# Replacements in an antibody against an Oenococcus oeni helix-turn-helix protein

The target was a helix-turn-helix domain-containing protein from Oenococcus oeni, possibly a single domain of it: MENKPNIAKNIREIRIKEDLTQEKLAELSGLSINFVSRLERSNNQNVSINKLEAIASALKVDIWRLLKSNDSEINKKEFPLHTKILFDKLSEFDPERSDRISKTILSLLEELELKQK

The starting antibody Fv, with its heavy chain (HC) and light chain (LC) each numbered sequentially, was: VH: QVQLKESGPGLVAPSQSLSITCTVSGFPVAYYEFNWVRQPPEKGLEWLGMIFADGSTNYNSALKSRLSITKDNSKSQVFLKMNSLQTDDTARYYCAMEDDNFTIGYWGQGTLVTVSA VL: NIMMTQSPSSLAVSAGEKVTMSCKSSQSVFDSDSNKNYLAWYQQKPGQSPKLLIYWGSTRYSGVPDRFTGSGSGTDFTLTINSVQTEDLAVYYCHQDYDGQTFGGGTKLEIK

Co-folded model of the target and the binder:
């Protein structure tokens, strides 16, 4: 995994740690709630330095905290939204039931791969 | 498949409050943004407001003092409350969900609300 | 706060003809950070809920036929239907979600 910052993830983590809603962050930073929501959901959206500074000020952190790399998770993949939702659903079951359901899903996926030929 | 079903009172007297429930099936409400949009008979669409995944809200400024949008993630429901109804609030009320591209991709059938003495 | 103005309010054409309709916003809906125009087009057929046709100014939504083309940037946008079909009878709304959300007044398309 390369040493690249994930600005969206950093903003979201700090915002949640500070017990702020996206609406409050938007208010404090002078940005639209539409922008804040989209930025936090994006995986790779560029953000101008002026907007990053406004967000950093609203979160009461230095701008470099928003630019911090997550290299401690070198082999971690970013998953699409619905993959994350599926994982969360599977985690709601007790471990044995979750494993049985996961095995069934994997069997279905194997069948689908064979039929692609 | 995402499905959205609005359930409302049908007929409401002037000065009373409107409550509409949107029941969502197919995906968890906790991860998506929901909009309320109304359409008076033979007229255009009017955006009322939205609720973001984290519970933050944004309202049409002209109607903000009369609107409340809430949700219950565990019941997969989104709620619209509108106070002080008048006859010109007669409209079909839609619940709509934003999709992965951050725009409204899924609409309910809408429920007609008539405000009449 | 962002007003959306559509023109014309209605038009009638024969099947197979090319149709254009205009949407103008009172403020730019372009975000230079994401490099996207937060402008969408919706189709509402008689008695139906609206359906998304175009988002980000020019991107067709899944399942939308190639005859529907969105163009424009900033404050001026156009929906084009290159060869109108009888099932295209509808009201077409533009919509911005750059700041808040606003629908235009609609353009009613009739097929002769």
């Amino acid at each position: 995994m390369e040493n690249k910052p994930n600005i969206a993830k950093n903003i979201r983590e700090i915002r949640i740690k500070e017990d702020l809603t996206q609406e409050k962050l938007a208010e404090l930073s002078g940005l639209s709630i539409n922008f804040v929501s989209r930025l936090e959901r994006s995986n790779n959206q560029n953000v101008s330095i002026n907007k990053l500074e406004a967000i950093a000020s609203a979160l009461k952190v230095d701008i470099w905290r928003l630019l911090k790399s997550n290299d401690s998770e070198i082999n971690k993949k970013e998953f699409p939204l619905h993959t994350k939702i599926l994982f969360d659903k599977l985690s709601e079951f007790d471990p044995e039931r979750s494993d049985r359901i996961s095995k069934t899903i994997l069997s279905l996926l194997e069948e689908l791969e064979l039929k692609q030929k | 498949q995402v499905q959205l079903k609005e359930s409302g009172p049908g007929l409401v007297a002037p000065s009373q409050s409107l409550s509409i429930t949107c029941t969502v099936s197919g995906f968890p409400v906790a991860y998506y943004e929901f909009n309320w949009v109304r359409q008076p008979p033979e007229k255009g669409l009017e955006w009322l407001g939205m609720i973001f995944a984290d519970g933050s809200t944004n309202y049409n400024s002209a109607l903000k003092s009369r609107l409340s949008i809430t949700k219950d993630n565990s019941k997969s429901q989104v709620f619209l409350k509108m106070n002080s109804l008048q006859t010109d609030d007669t409209a079909r009320y839609y619940c709509a969900m934003e999709d992965d591209n951050f725009t409204i991709g899924y609409w309910g059938q809408g429920t007609l609300v008539t405000v009449s003495a | 706060n962002i007003m959306m103005t559509q023109s014309p309010s209605s038009l009638a054409v024969s099947a197979g003809e090319k149709v254009t309709m205009s949407c103008k916003s009172s403020q730019s809906v372009f975000d230079s950070d994401s490099n996207k125009n937060y402008l969408a087009w919706y189709q509402q057929k008689p008695g139906q809920s609206p359906k998304l046709l175009i988002y980000w100014g020019s991107t067709r939504y899944s399942g939308v036929p190639d005859r529907f083309t969105g163009s424009g940037s900033g404050t001026d946008f156009t929906l084009t239907i290159n060869s109108v079909q009888t099932e295209d009878l509808a009201v077409y709304y533009c919509h911005q979600d750059y700041d808040g959300q606003t629908f235009g007044g609609g353009t009613k398309l009739e097929i002769k």

Nothing was measured in the laboratory, and every structure and effect on binding is a computed prediction.

1. The first variant replaced F with Y at HC position 52 and S with P at HC position 56, and it scored below the starting design. In the second HC loop, F52 had rested against target I33 and S37, while S56 had hydrogen-bonded to the backbone of target Q22 and E23. Proline cannot donate a hydrogen bond and tyrosine adds a polar tip, but the variant could not be placed reliably, so the cause stayed uncertain. The starting design remained the template for further replacements.

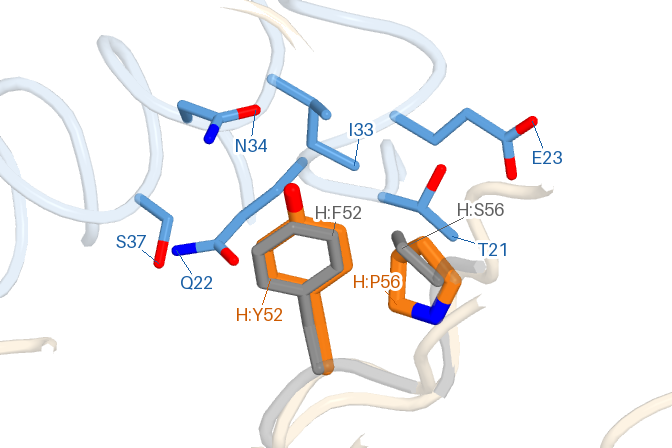
HC F52Y and S56P are overlaid on the earlier pose near target Q22, E23, I33 and S37, with old side chains gray, new ones orange and target residues blue. Throughout, dashed lines are the polar contacts of just the one model drawn; a bond that most other predictions lack is treated as absent in the text.

2. D to L at HC position 54, with G to H at LC position 100, was predicted to diminish binding greatly. HC D54 had formed a salt bridge with target R15 and a hydrogen bond to the backbone of target Q22, neither of which a leucine side chain can make. LC G100 had bonded to target N34 through its backbone, where histidine might crowd the fit. No dependable pose emerged to test either idea, and both replacements were dropped.

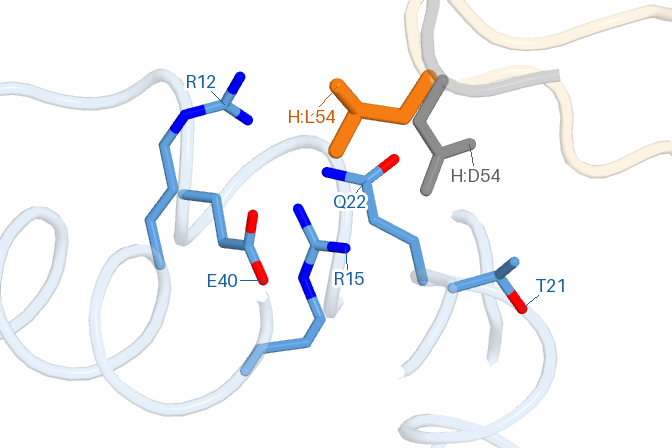
HC D54L is laid onto the earlier pose beside target R15, T21 and Q22.

3. E to N at HC position 33 and G to S at LC position 100 left predicted binding about the same. HC E33 had lain against target R41 in a salt bridge, whereas the shorter, neutral N33 only grazed target S37 and R41. LC S100 kept the backbone bond to target N34, and LC D33 gained contact with target N46. The salt bridge thus appeared dispensable in this combination, but the template was unchanged.

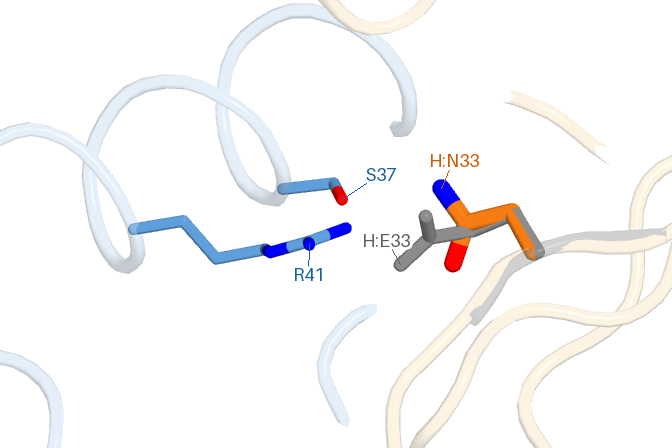
HC E33N is shown near target S37 and R41, with the old binder laid onto the new pose.

4. Changing F to V at HC position 52 and Y to K at LC position 38 brought a large predicted loss. The aromatic rings had leaned on target I33 and S37 (HC F52) and on target R38 (LC Y38). Valine offers less surface, and lysine could repel the arginine. These remained inferences, since the model settled on no trustworthy pose, and the pair was discarded.

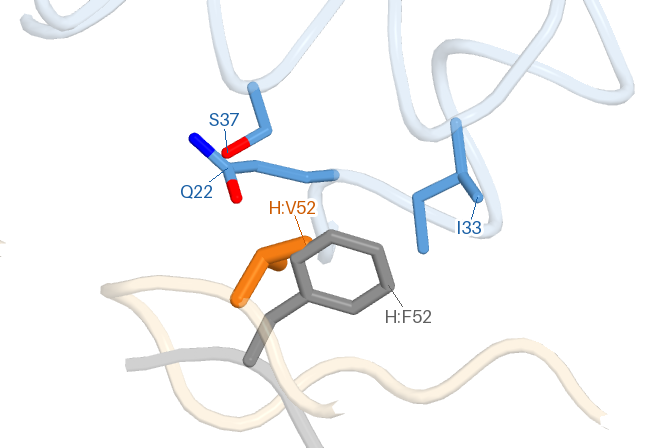
HC F52V is shown with target Q22, I33 and S37.

5. With Y to N at HC position 32 and D to N at LC position 97, the variant was expected to be a much stronger binder. HC position 32 had no lasting target contact before or after. In the third LC loop, N97 kept the backbone bonds that D97 had made to target N34 and R38 but gave up its salt bridge with R38. Neighboring LC Y98 gained a backbone bond to target N34. The loop may have sat better, although the contacts hardly explained so large a gain and neither replacement was tested alone. This variant became the template.

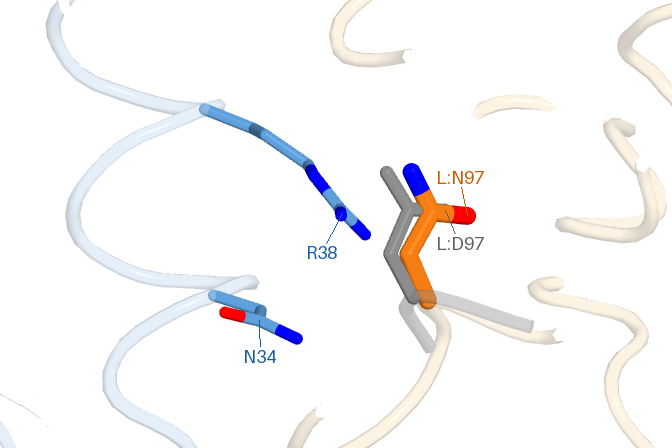
LC D97N is shown beside target N34 and R38.

6. Y to D at HC position 31, together with N to S at HC position 58, was predicted to boost binding. Neither residue at HC position 31 touched the target consistently, and the smaller S58 only brushed target I33, against which N58 had packed. The backbone bond of LC Y98 moved from target N34 to R38. The contacts offered no clear reason for the gain. Both replacements were carried into the new template.

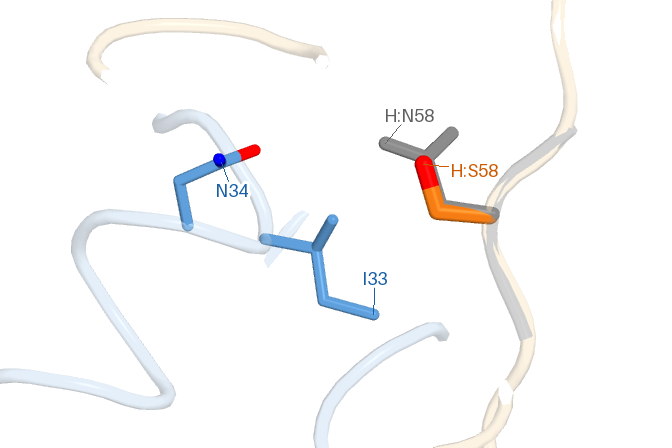
HC N58S is shown near target I33 and N34.

7. A variant with E to D at HC position 33 and G to S at LC position 100 scored below the template. HC D33 kept the salt bridge with target R41 but no longer packed against it, and LC S100 still bonded to target N34. Elsewhere, HC E98 lost the salt bridge it had with target R41, and LC Y98 lost its bond to target R38. Shortening alone seemed an incomplete explanation, because the equally short HC N33 had been tolerated with LC S100 in an earlier template. Neither replacement was kept.

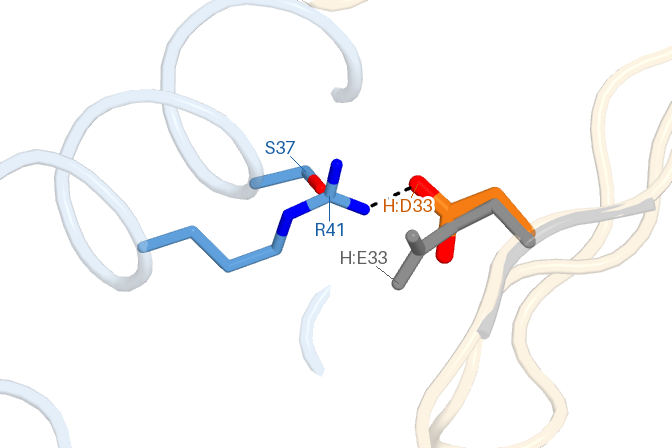
HC E33D is shown with target S37 and R41.

8. T to H at HC position 57 and F to H at HC position 102 produced no clear change in predicted binding. T57 had skimmed target E23 and I33, while H57 made a backbone bond to E23. In the third HC loop, H102 lay against target R38 and R41 as F102 had, suggesting that another flat ring could serve. HC E33 gained a hydrogen bond to target S37, and LC D31 a salt bridge with target R38. Perhaps offsetting this, target R41 lost its packing with HC E33 and its salt bridge with HC E98. The template stood.

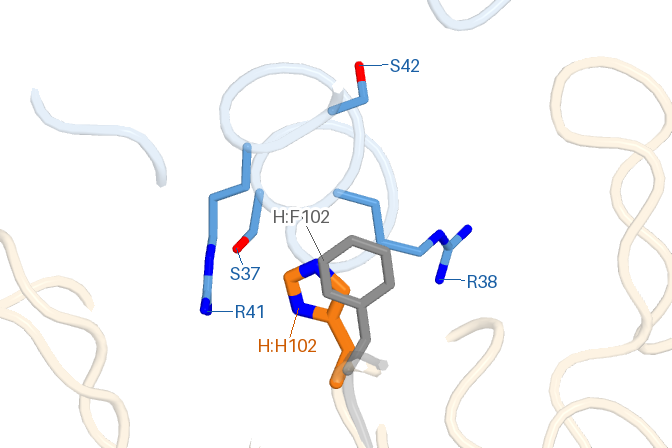
HC F102H is shown among target S37, R38, R41 and S42.

9. S to G at HC position 56 and F to G at HC position 102 gave a predicted loss. G56 lacked the serine's bonds to the backbone of target Q22 and E23, and G102 barely reached target R41, where the ring had covered both R38 and R41. HC E33 also stopped packing on target R41. New contacts joined HC D54 to target T21, HC T57 to target E23 and LC D31 to target R38, but apparently could not make up for the missing side chains. The variant was set aside.

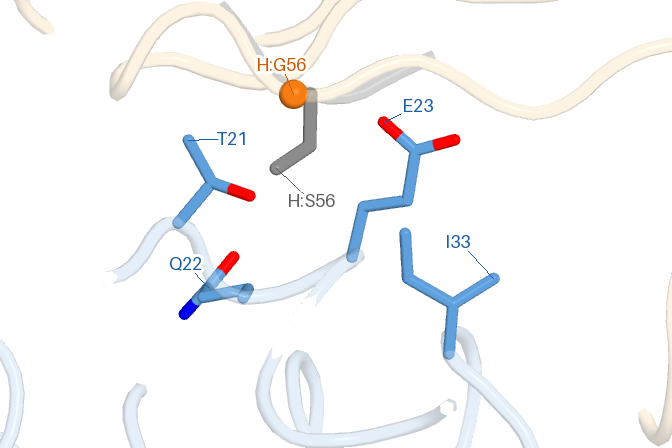
HC S56G is shown near target T21, Q22, E23 and I33.

10. Replacing D with F at LC position 31 and D with Q at LC position 33 was expected to yield a far weaker binder. Both aspartates, in the first LC loop, had formed salt bridges with target K51. D33 had also nestled against target F35 and V47 and bonded to the backbone of target S48. Removing both charges plausibly undid this patch, though the variant's pose was too uncertain to tell. The template was retained.

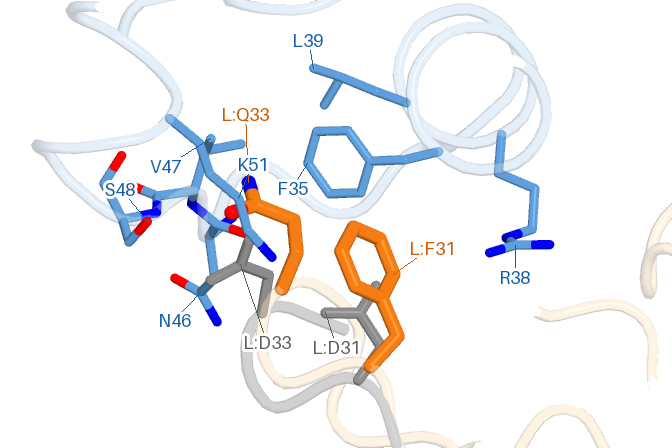
LC D33Q and D31F are overlaid on the earlier pose near target F35, V47, S48 and K51.

11. E to K at HC position 98, paired with Y to L at LC position 38, was predicted to diminish binding. The charge reversal exchanged a salt bridge with target R41 for a glancing contact, while LC L38 still packed on target R38. HC D100 took up a salt bridge with target R41, and HC E33 and D54 gained contacts with target S37 and T21, respectively. However, HC S56 lost its bond to target Q22, HC F102 left target R41, and LC D31 parted from target K51. Repulsion between the new lysine and R41 may have unsettled the interface, and the variant was not adopted.

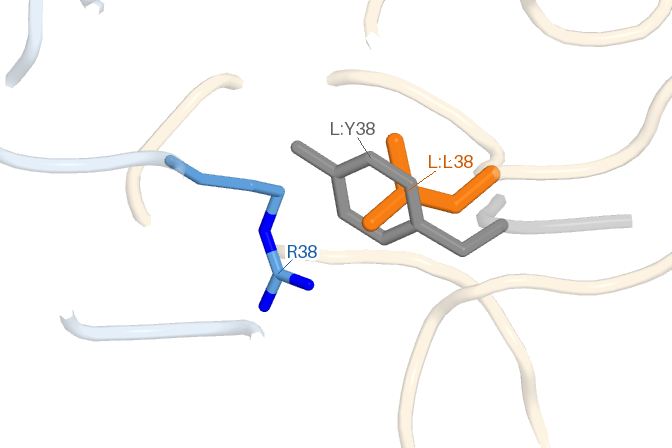
LC Y38L is shown beside target R38.

12. D to E at HC position 54 and F to Y at HC position 102 scored below the template. HC E54 preserved the aspartate's contacts with target R15 and Q22, and HC Y102 still rested on target R38 and R41. Only the backbone bond from LC Y98 to target R38 disappeared, so the contacts explained little. Even conservative replacements could carry a predicted cost, and these were dropped.

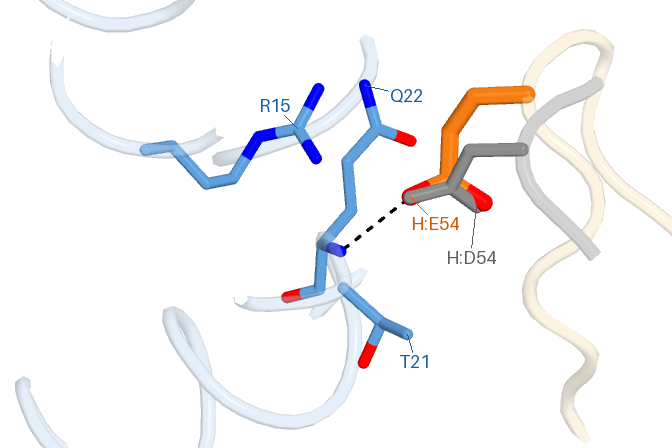
HC D54E is shown with target R15, T21 and Q22.

13. The combination of T to K at HC position 57 and D to E at LC position 31 gave a predicted gain. HC K57 made a backbone bond to target E23, which T57 had only grazed. The longer LC E31 traded the salt bridge with target K51 for one with target R38 and packed against target F35, while LC S34 regained contact with target Q45. Similar links to E23 and R38 had appeared in variants 8 and 9 without benefit. The added packing, or a positive charge near E23, may therefore have mattered, but the replacements were not separated. This variant became the template.

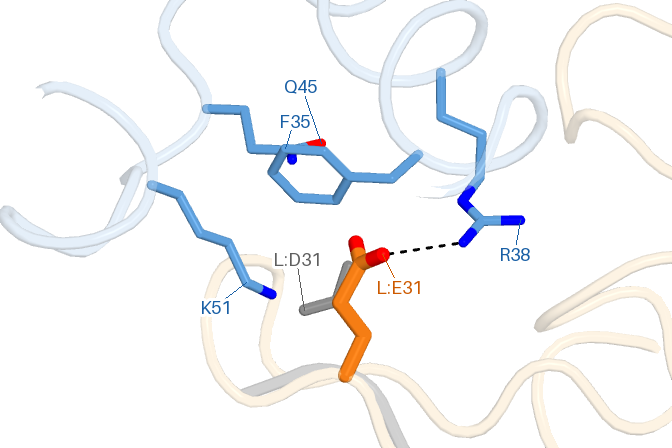
LC D31E is shown among target F35, R38, Q45 and K51.

14. D to N at LC position 33, with Y to F at LC position 98, was expected to make a weaker binder. LC N33 kept its contacts with target F35 and S48 and added a backbone bond to target N44, but lost the packing on target V47 and K51 and the salt bridge with K51. LC F98 retained the backbone bond to target R38, while LC S34 slipped away from target Q45. Losing the charge beside K51 was the likelier cause, and the template stayed.

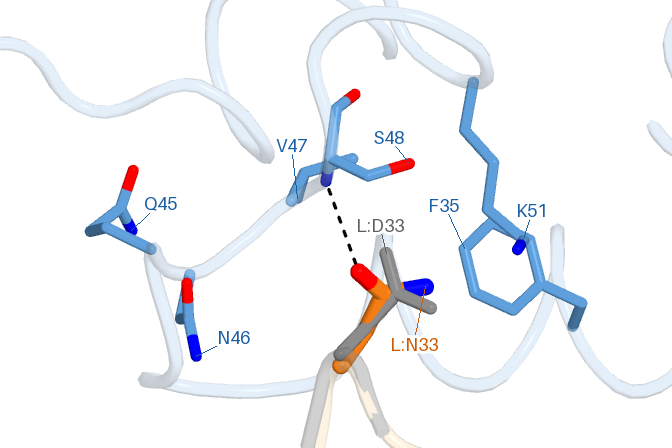
LC D33N is shown near target F35, V47, S48 and K51.

Variant 13 was the best design overall, with a confidently modelled interface and a large predicted gain over the start. It carried Y31D, Y32N, T57K and N58S in the HC, and D31E and D97N in the LC: VH: QVQLKESGPGLVAPSQSLSITCTVSGFPVADNEFNWVRQPPEKGLEWLGMIFADGSKSYNSALKSRLSITKDNSKSQVFLKMNSLQTDDTARYYCAMEDDNFTIGYWGQGTLVTVSA VL: NIMMTQSPSSLAVSAGEKVTMSCKSSQSVFESDSNKNYLAWYQQKPGQSPKLLIYWGSTRYSGVPDRFTGSGSGTDFTLTINSVQTEDLAVYYCHQNYDGQTFGGGTKLEIK

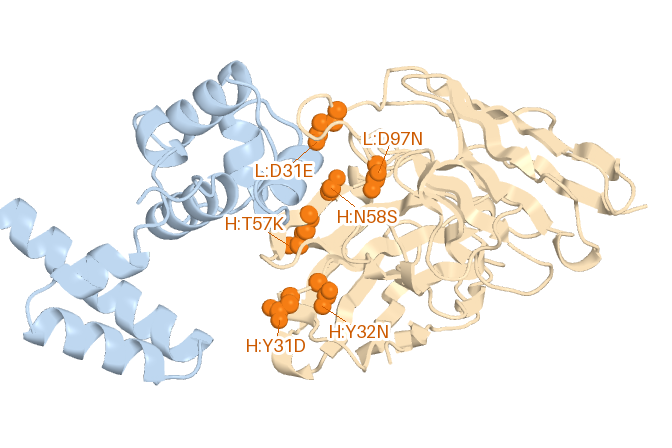
The whole final complex is shown with the target pale blue, the binder pale orange and side chains that differ from the start as orange spheres.

Against this target, the predictions favored acidic side chains facing its basic residues: HC D54 at target R15, HC E33 and E98 at target R41, LC E31 at target R38, and LC D33 at target K51. Not every charge was needed, since neutral N was tolerated at HC position 33 and was part of the largest gain at LC position 97, where the backbone held target N34 and R38.

The predictions also favored rings at HC position 52 against target I33 and S37, at HC position 102 against target R38 and R41, and at LC position 38 against target R38. A small hydrogen-bonding serine suited HC position 56, beside the backbone of target Q22 and E23, and G or S preserved the bond from LC position 100 to target N34. All replacements were tested in pairs, so the cautions are tentative, but the predictions argued against neutralizing the acids facing target R15 and K51, placing lysine against the target's arginines, and stripping away the rings or the HC S56 hydroxyl.